# Editing a minibinder against a bacterial response regulator

The target is a response regulator from Gammaproteobacteria, or possibly one domain of it.

Target sequence: MSEEASKTRPECVLVVEDNEHAAYLLRTLLEHAGYVVSVSPDGRDALAKLASMEPVDLVLLDLMLPYVSGYQVLIEARQNPKWQHVPIIVVTARTLEMDAVRALQTGANDFVRKPFMPEELMARVRRAIDLGRRRSAA

Starting binder sequence: MKKKKKKKKLTKKVKEYFKKLEKKKERFLKLAEEKGDDDLKKIYISAYMYYMKYDEDYDPDELEEYYEQRVAMYEYLLKIVEEKNK

The predicted pose of the binder on its target:
Amino acid sequence: MSEEASKTRPECVLVVEDNEHAAYLLRTLLEHAGYVVSVSPDGRDALAKLASMEPVDLVLLDLMLPYVSGYQVLIEARQNPKWQHVPIIVVTARTLEMDAVRALQTGANDFVRKPFMPEELMARVRRAIDLGRRRSAA
Amino acid sequence: MKKKKKKKKLTKKVKEYFKKLEKKKERFLKLAEEKGDDDLKKIYISAYMYYMKYDEDYDPDELEEYYEQRVAMYEYLLKIVEEKNK
């Protein structure tokens, strides 16, 4: 009795971002688009969520986090059987292009530079989720 | 003369973007007051504070891009508010 469950339930996004204004802005944009949003304000909280939460449909991950770096969160997600296939978009400072390359090589699906352009961010989120869900006959 | 024209164009363009930004800010705050919606004020403040964090990251030649990004964000946020206007 499956009525296309993926079609009828809201898609979930985990935002890992320590700047409260950036996090609120991201939540505002994503919730308007119909996503359910969870926010981790640092890497320790993100790791705790990887261990305790059901996987979301996408992670937006800032690499520059206090306590535990975003790289460690990325590595842990890819080593976790529940999260290893969850799309992850890395948010990176405009001056850290080597970090974007390394994140992609470590398993990130895409990246967005800060400060982000809202239309670009939302398009990349939609694309990453759609690619992760391309199982059935389209 | 070349220097004067280049400086004049750069100053004028940045000034026009600043004016656009102020107009978007005024419209956003006016909508927030009309609806009595503290969440709209928080959205404005968060966008303002977010971009101010990067204010010193742009050199003078990049100021057009910086202000274009800010205007684009407020335009996007205004569309969100106007679409929820039911």

All structures and binding outcomes here are computed, not measured.

## Step 1: Y50F

Binder Y50, in helix 2, rests against target A22, L25, P115 and F116 and hydrogen-bonds to the F116 backbone. What does Y50F do to predicted affinity?

It leaves it about unchanged, so the starting design remains the current lead. Phenylalanine loses the hydrogen bond but keeps the packing and adds target K114. The ring seems to matter more than its hydroxyl.

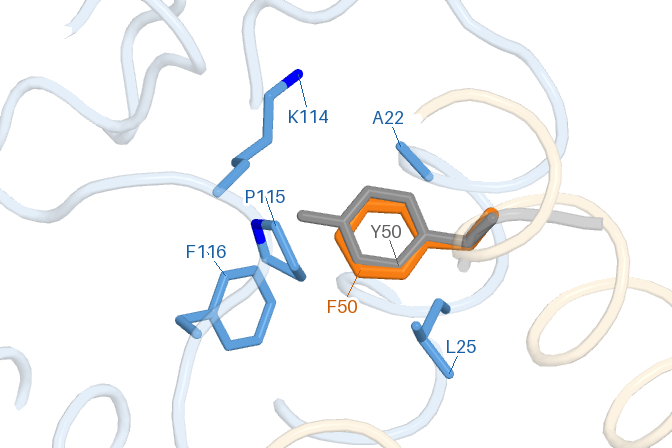
Y50F beside target A22, L25, K114, P115 and F116, with the old side chain gray, the new one orange and target residues blue. In every panel, a dashed line is a polar contact in that particular model; the text counts only contacts that most of the models share.

## Step 2: I45F, A47D, Y50M, I80M

Binder I45 and A47 graze target H21 and L25 respectively, Y50 sits as before, and I80 meets target L29 and H32. How does this variant compare with the current lead?

Its predicted affinity falls far short. F45 and D47 make no lasting contact, M50 touches only target A22 and K114, and M80 trades L29 for T28. Losing the ring and placing a charge near a leucine are both plausible causes.

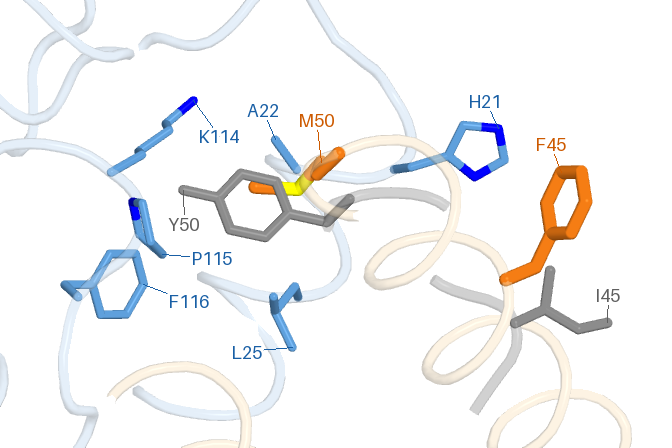
Y50M and I45F with target H21, A22, L25, K114, P115 and F116.

## Step 3: S46V, E62Y, M73F, Y76K

Binder S46 hydrogen-bonds to target H21, E62 forms a salt bridge with R94, M73 touches F116 and P118, and Y76 covers L29, P118 and E119. Is this variant predicted to outperform the current lead?

No, it does far worse and cannot be placed reliably on the target. Valine cannot supply the serine's hydrogen bond, nor tyrosine the salt bridge, but no single edit can be blamed.

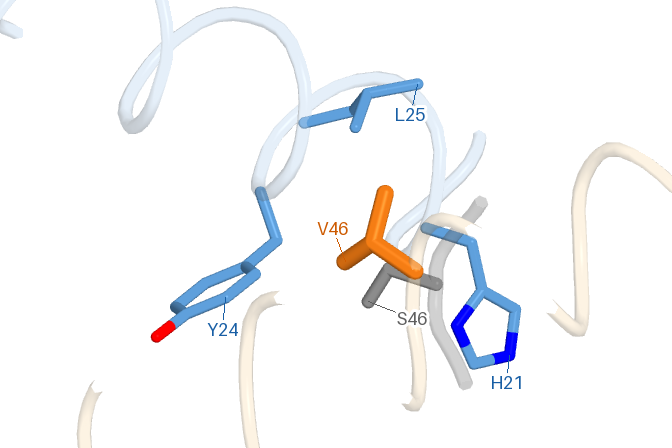
S46V laid onto the earlier design's pose, near target H21, Y24 and L25.

## Step 4: I43L, Y58F, Q69I, A72S

Binder I43 lies against target Y24 and T28, loop residue Y58 brushes R94 and P115, Q69 meets M117, and A72 grazes M117 and P118. What do these edits do to predicted affinity?

They raise it, and this variant becomes the current lead. F58 settles against target R94 and P115, I69 reaches P115 as well as M117, and L43 and S72 keep their predecessors' contacts. More nonpolar packing around the proline may explain the gain, though no edit is tested alone.

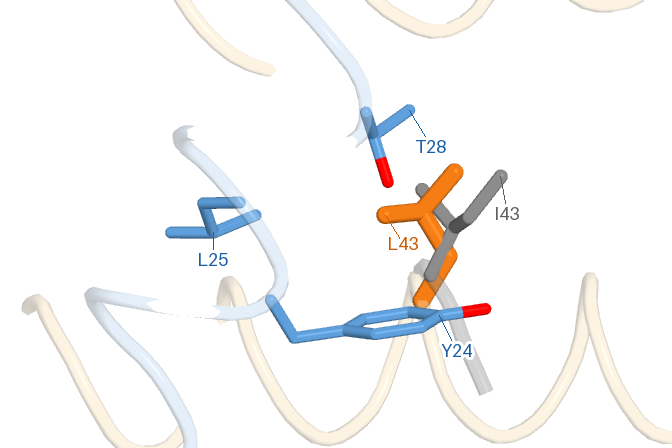
I43L with target Y24, L25 and T28.

## Step 5: S46L, K53S, Y54Q, F58Q

Binder S46 hydrogen-bonds to target H21 and touches L25, K53 skims N19, Y54 lies against K114 and P115, and F58 against R94 and P115. How does this variant compare with the current lead?

It is predicted to bind far more weakly. L46 touches H21 without a hydrogen bond, and the other three new residues have no steady target partner. Removing two rings from around target P115 probably contributes.

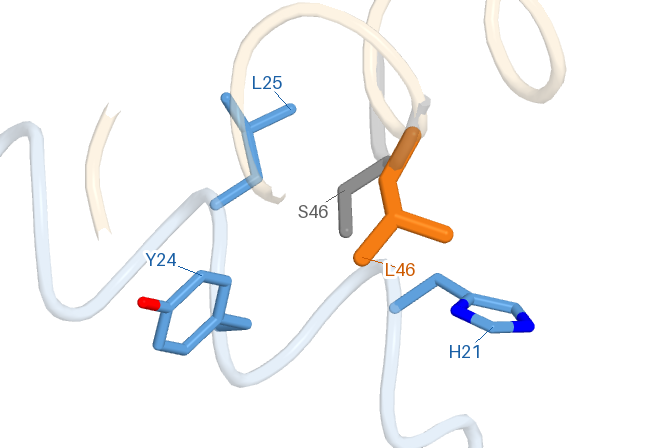
S46L with target H21, Y24 and L25.

## Step 6: K53Q

Binder K53, in helix 2, only skims target N19. Does K53Q outperform the current lead in predicted binding?

No, they perform alike, and the edit is not kept. Glutamine skims N19 too, suggesting that the positive charge adds little here.

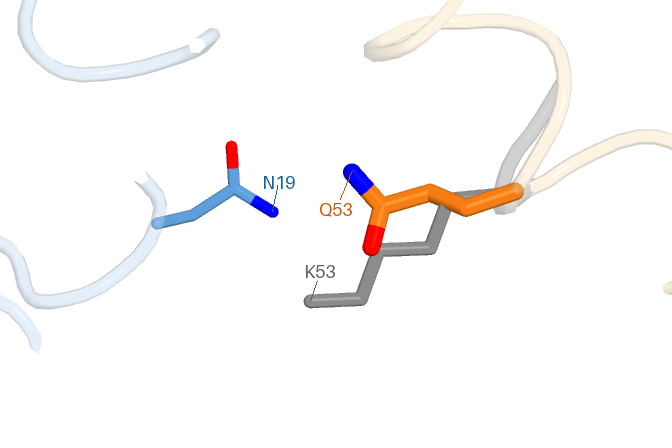
K53Q beside target N19.

## Step 7: K42R

Binder K42, in helix 2, leans on target Y24. What does K42R do to predicted affinity?

It leaves it essentially unchanged, and K42 stays. Arginine keeps the contact, probably because either long, positive side chain can lie along a tyrosine ring.

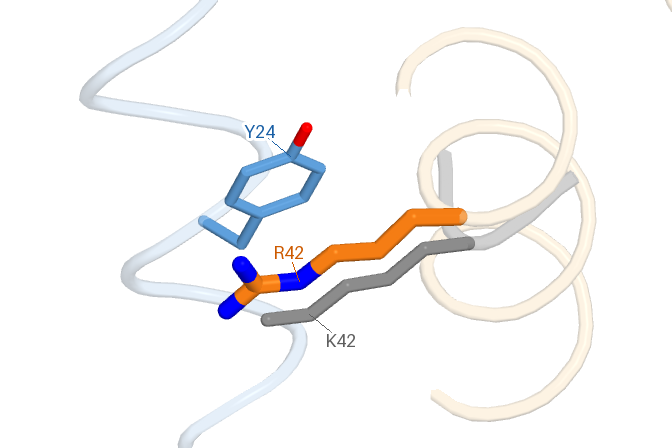
K42R beside target Y24.

## Step 8: M49E

Binder M49, in helix 2, rests against target H21. How does M49E compare with the current lead?

It matches it closely in predicted affinity and is not adopted. Glutamate still touches H21, so this site appears open enough to accept a charge.

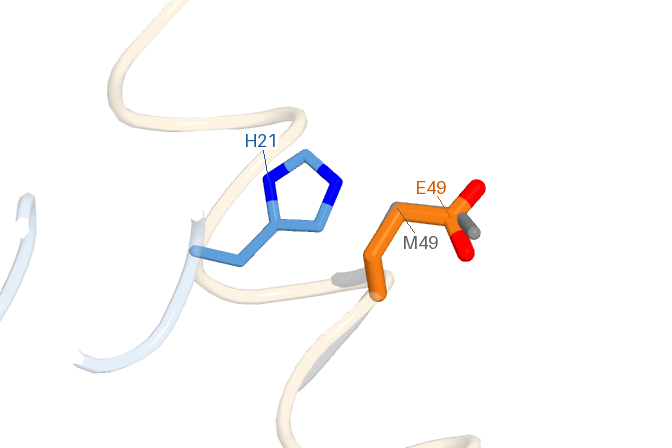
M49E beside target H21.

## Step 9: L43Y, A47G, F58W, E62K

Binder L43 meets target Y24 and T28, A47 grazes L25, F58 touches R94 and P115, and E62 pairs with R94. Is this variant predicted to outperform the current lead?

No, it underperforms by a wide margin. Y43 and G47 keep the old contacts, but W58 and K62 lose theirs. Lysine would repel target R94, tryptophan may be too bulky, and glycine can loosen a helix; their effects cannot be separated.

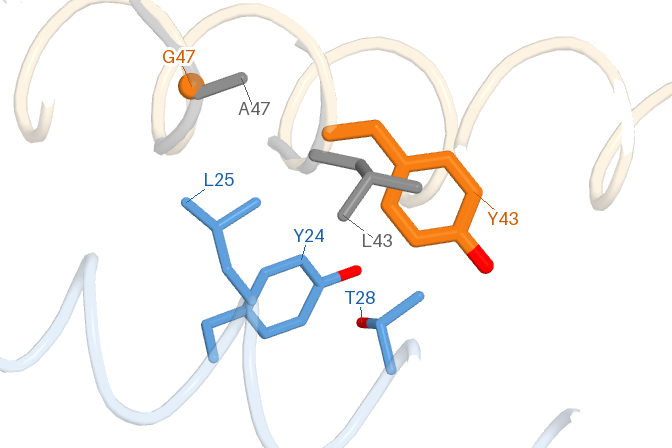
L43Y and A47G with target Y24, L25 and T28.

## Step 10: Y50F

In the current lead, binder Y50 still touches target A22, L25, P115 and F116 and hydrogen-bonds to the F116 backbone. What does Y50F do to predicted affinity in this background?

It makes little difference, so Y50 stays. The ring again keeps its partners and adds target K114, further evidence that the hydroxyl is dispensable.

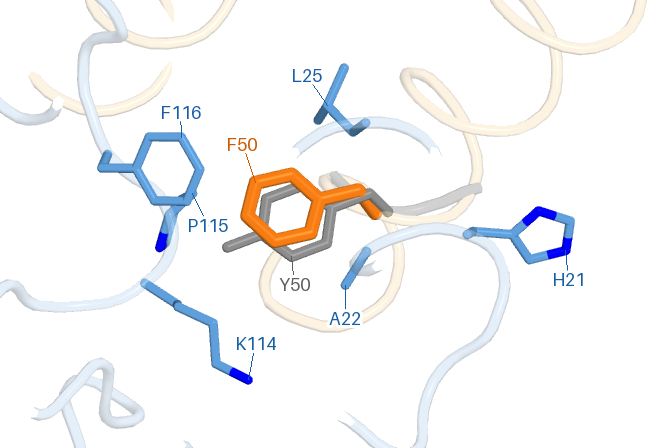
Y50F with target H21, A22, L25, K114, P115 and F116.

## Step 11: M1L

M1, at the binder's N-terminus, has no stable contact with the target. How does M1L compare with the current lead?

The two are about level in predicted affinity, and M1 stays. Leucine also lacks a target partner, which likely explains the result.

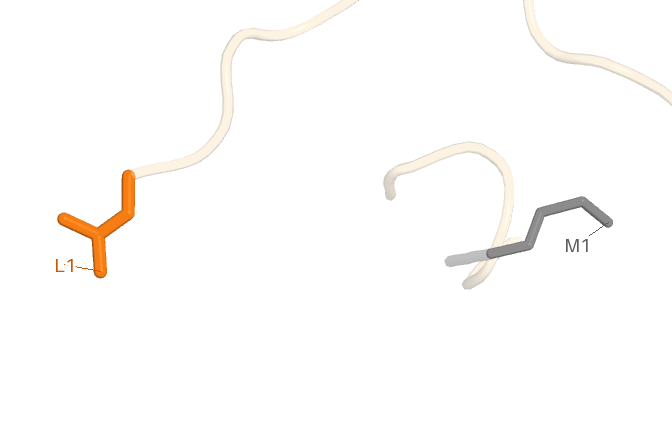
M1L, with the old binder laid onto the new pose and no target residue near enough to draw.

## Step 12: M73F

Binder M73, in helix 3, nestles against target L25, F116 and P118. Does M73F outperform the current lead in predicted binding?

No, it underperforms. Phenylalanine keeps those contacts and adds target L29, while binder Y50 loses its hydrogen bond. That bond seems dispensable, so a likelier explanation is that a rigid ring fits this hydrophobic site less well than flexible methionine.

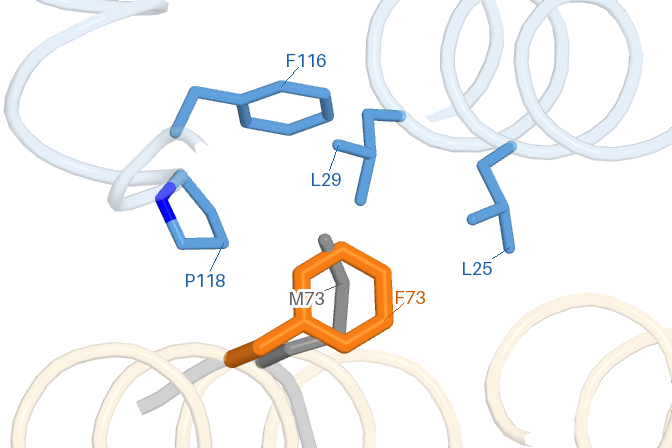
M73F among target L25, L29, F116 and P118.

## Step 13: Y50D

Binder Y50 spans target A22, L25, P115 and F116 and hydrogen-bonds to the F116 backbone. What does Y50D do to predicted affinity?

It lowers it. Aspartate reaches only A22 and L25. Since phenylalanine is tolerated, the cost probably comes from losing the ring and putting a charge on a nonpolar surface.

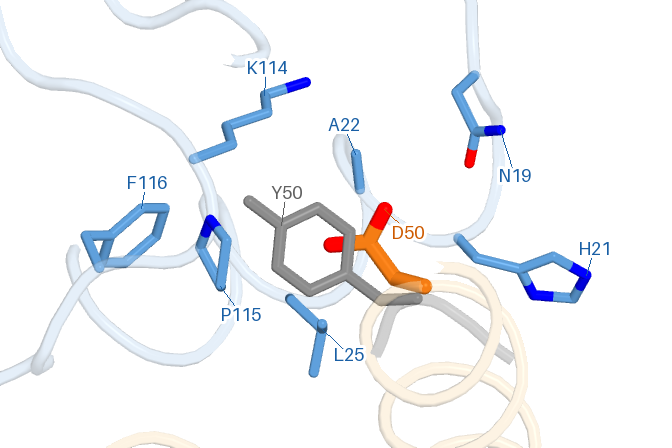
Y50D with target N19, H21, A22, L25, K114, P115 and F116.

## Step 14: I80W

Binder I80, late in helix 3, touches target L29 and H32. How does I80W compare with the current lead?

It is a close match in predicted affinity and is not carried forward. Tryptophan keeps H32 and exchanges L29 for T28, suggesting room for bulk here but no reward for it.

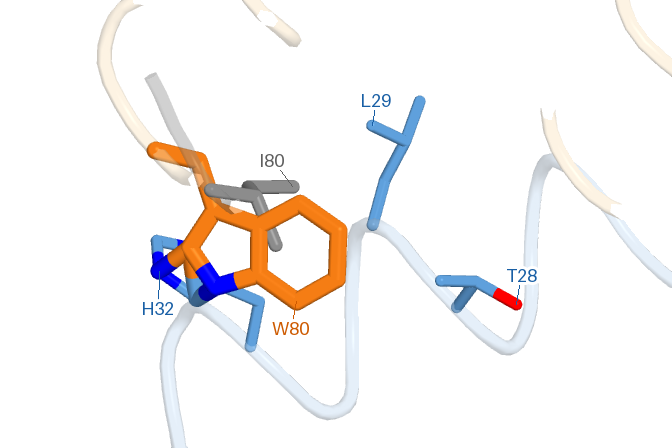
I80W with target T28, L29 and H32.

## Step 15: K42F, F58Y, I69Q, M73Y

Binder K42 leans on target Y24, F58 on R94 and P115, I69 on P115 and M117, and M73 on L25, F116 and P118. Is this variant predicted to outperform the current lead?

No, it fares far worse, with no trustworthy binding arrangement. It undoes two edits from step 4 and again puts a ring at binder position 73. Either could hurt, as could K42F.

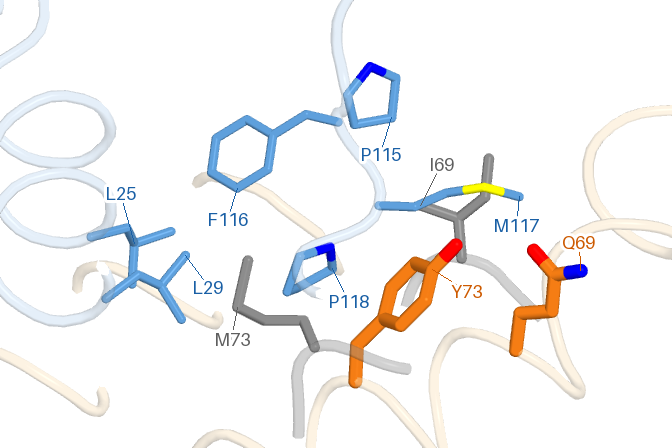
M73Y and I69Q with target L25, L29, P115, F116, M117 and P118.

## Step 16: M49T, K53Y, D57T, Y76N

Binder M49 touches target H21, K53 skims N19, D57 meets T95, and Y76 covers L29, P118 and E119. What do these edits do to predicted affinity?

They lower it sharply. T49 keeps H21, while Y53 and T57 lose contact. N76 leaves target L29, adds M117 and hydrogen-bonds to the side chain and backbone of E119. Binder Y54 also comes away from target K114 and P115. The new hydrogen bonds apparently cannot offset the lost packing.

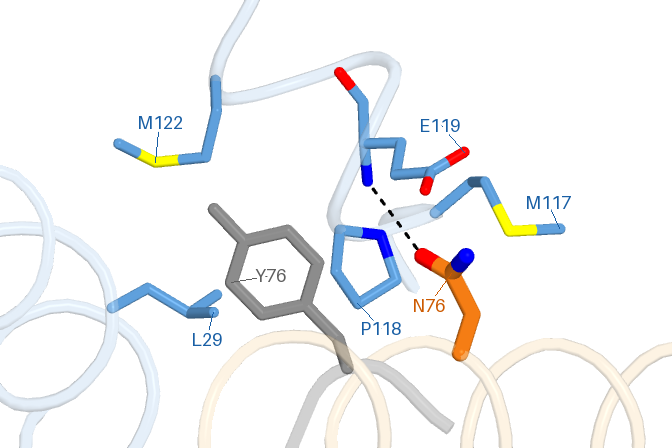
Y76N with target L29, M117, P118, E119 and M122.

## Step 17: D55E

Binder D55, in helix 2, makes no lasting contact with the target. How does D55E compare with the current lead?

It outperforms it in predicted affinity and becomes the current lead. E55 has no steady target partner either, so its contacts do not explain the gain. Glutamate generally suits helices better than aspartate and might steady this one.

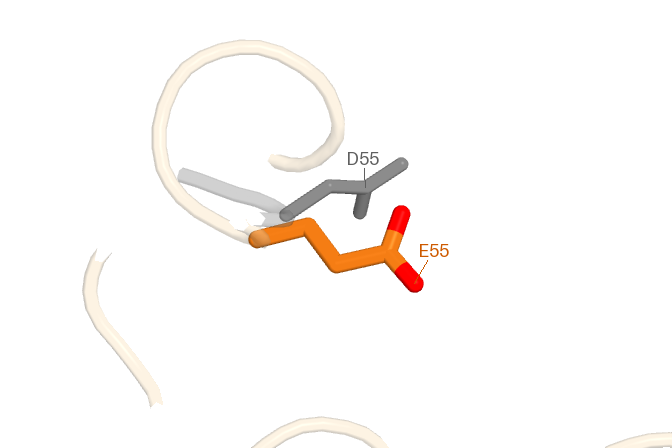
D55E, with no target residue close enough to show.

## The best design

The best design carries I43L, D55E, Y58F, Q69I and A72S. It is predicted to bind far better than the start, with a confidently modelled interface.

Final binder sequence: MKKKKKKKKLTKKVKEYFKKLEKKKERFLKLAEEKGDDDLKKLYISAYMYYMKYEEDFDPDELEEYYEIRVSMYEYLLKIVEEKNK

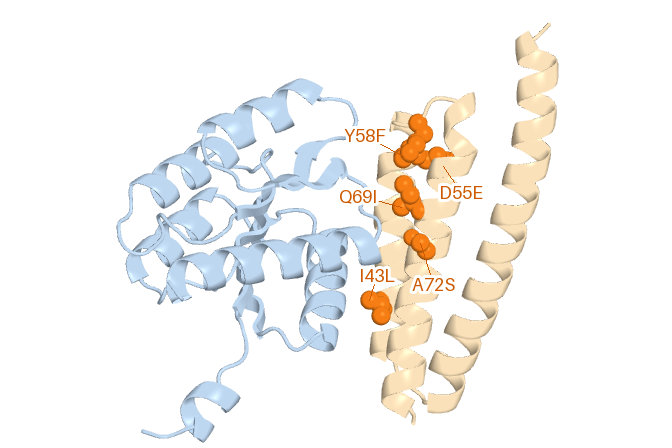
The final complex, with the target pale blue, the binder pale orange and side chains that differ from the start as orange spheres.

## What this target wants

The predictions favor nonpolar coverage of target L25, L29 and the P115 to P118 stretch. The clearest evidence is for an aromatic ring at binder position 50 and methionine rather than a ring at 73. Binder Y54, F58, I69 and Y76 extend that coverage, and L43 meets target Y24 and T28, though these are tested only in groups.

Polar contacts frame the patch. Binder S46 hydrogen-bonds to target H21, Y51 to the F116 backbone and Y54 to K114, while binder E62 and E65 form salt bridges with target R94. Away from these contacts, glutamate is favored over aspartate at binder position 55. Binder positions 42, 49, 53 and 80 each tolerate a substitution without benefit.

The predictions argue against aspartate at binder position 50 and a ring at 73. Less certainly, they also discourage replacing binder S46 with a hydrophobic residue, removing the negative charge at 62, or swapping the rings at 54, 58 and 76 for polar side chains.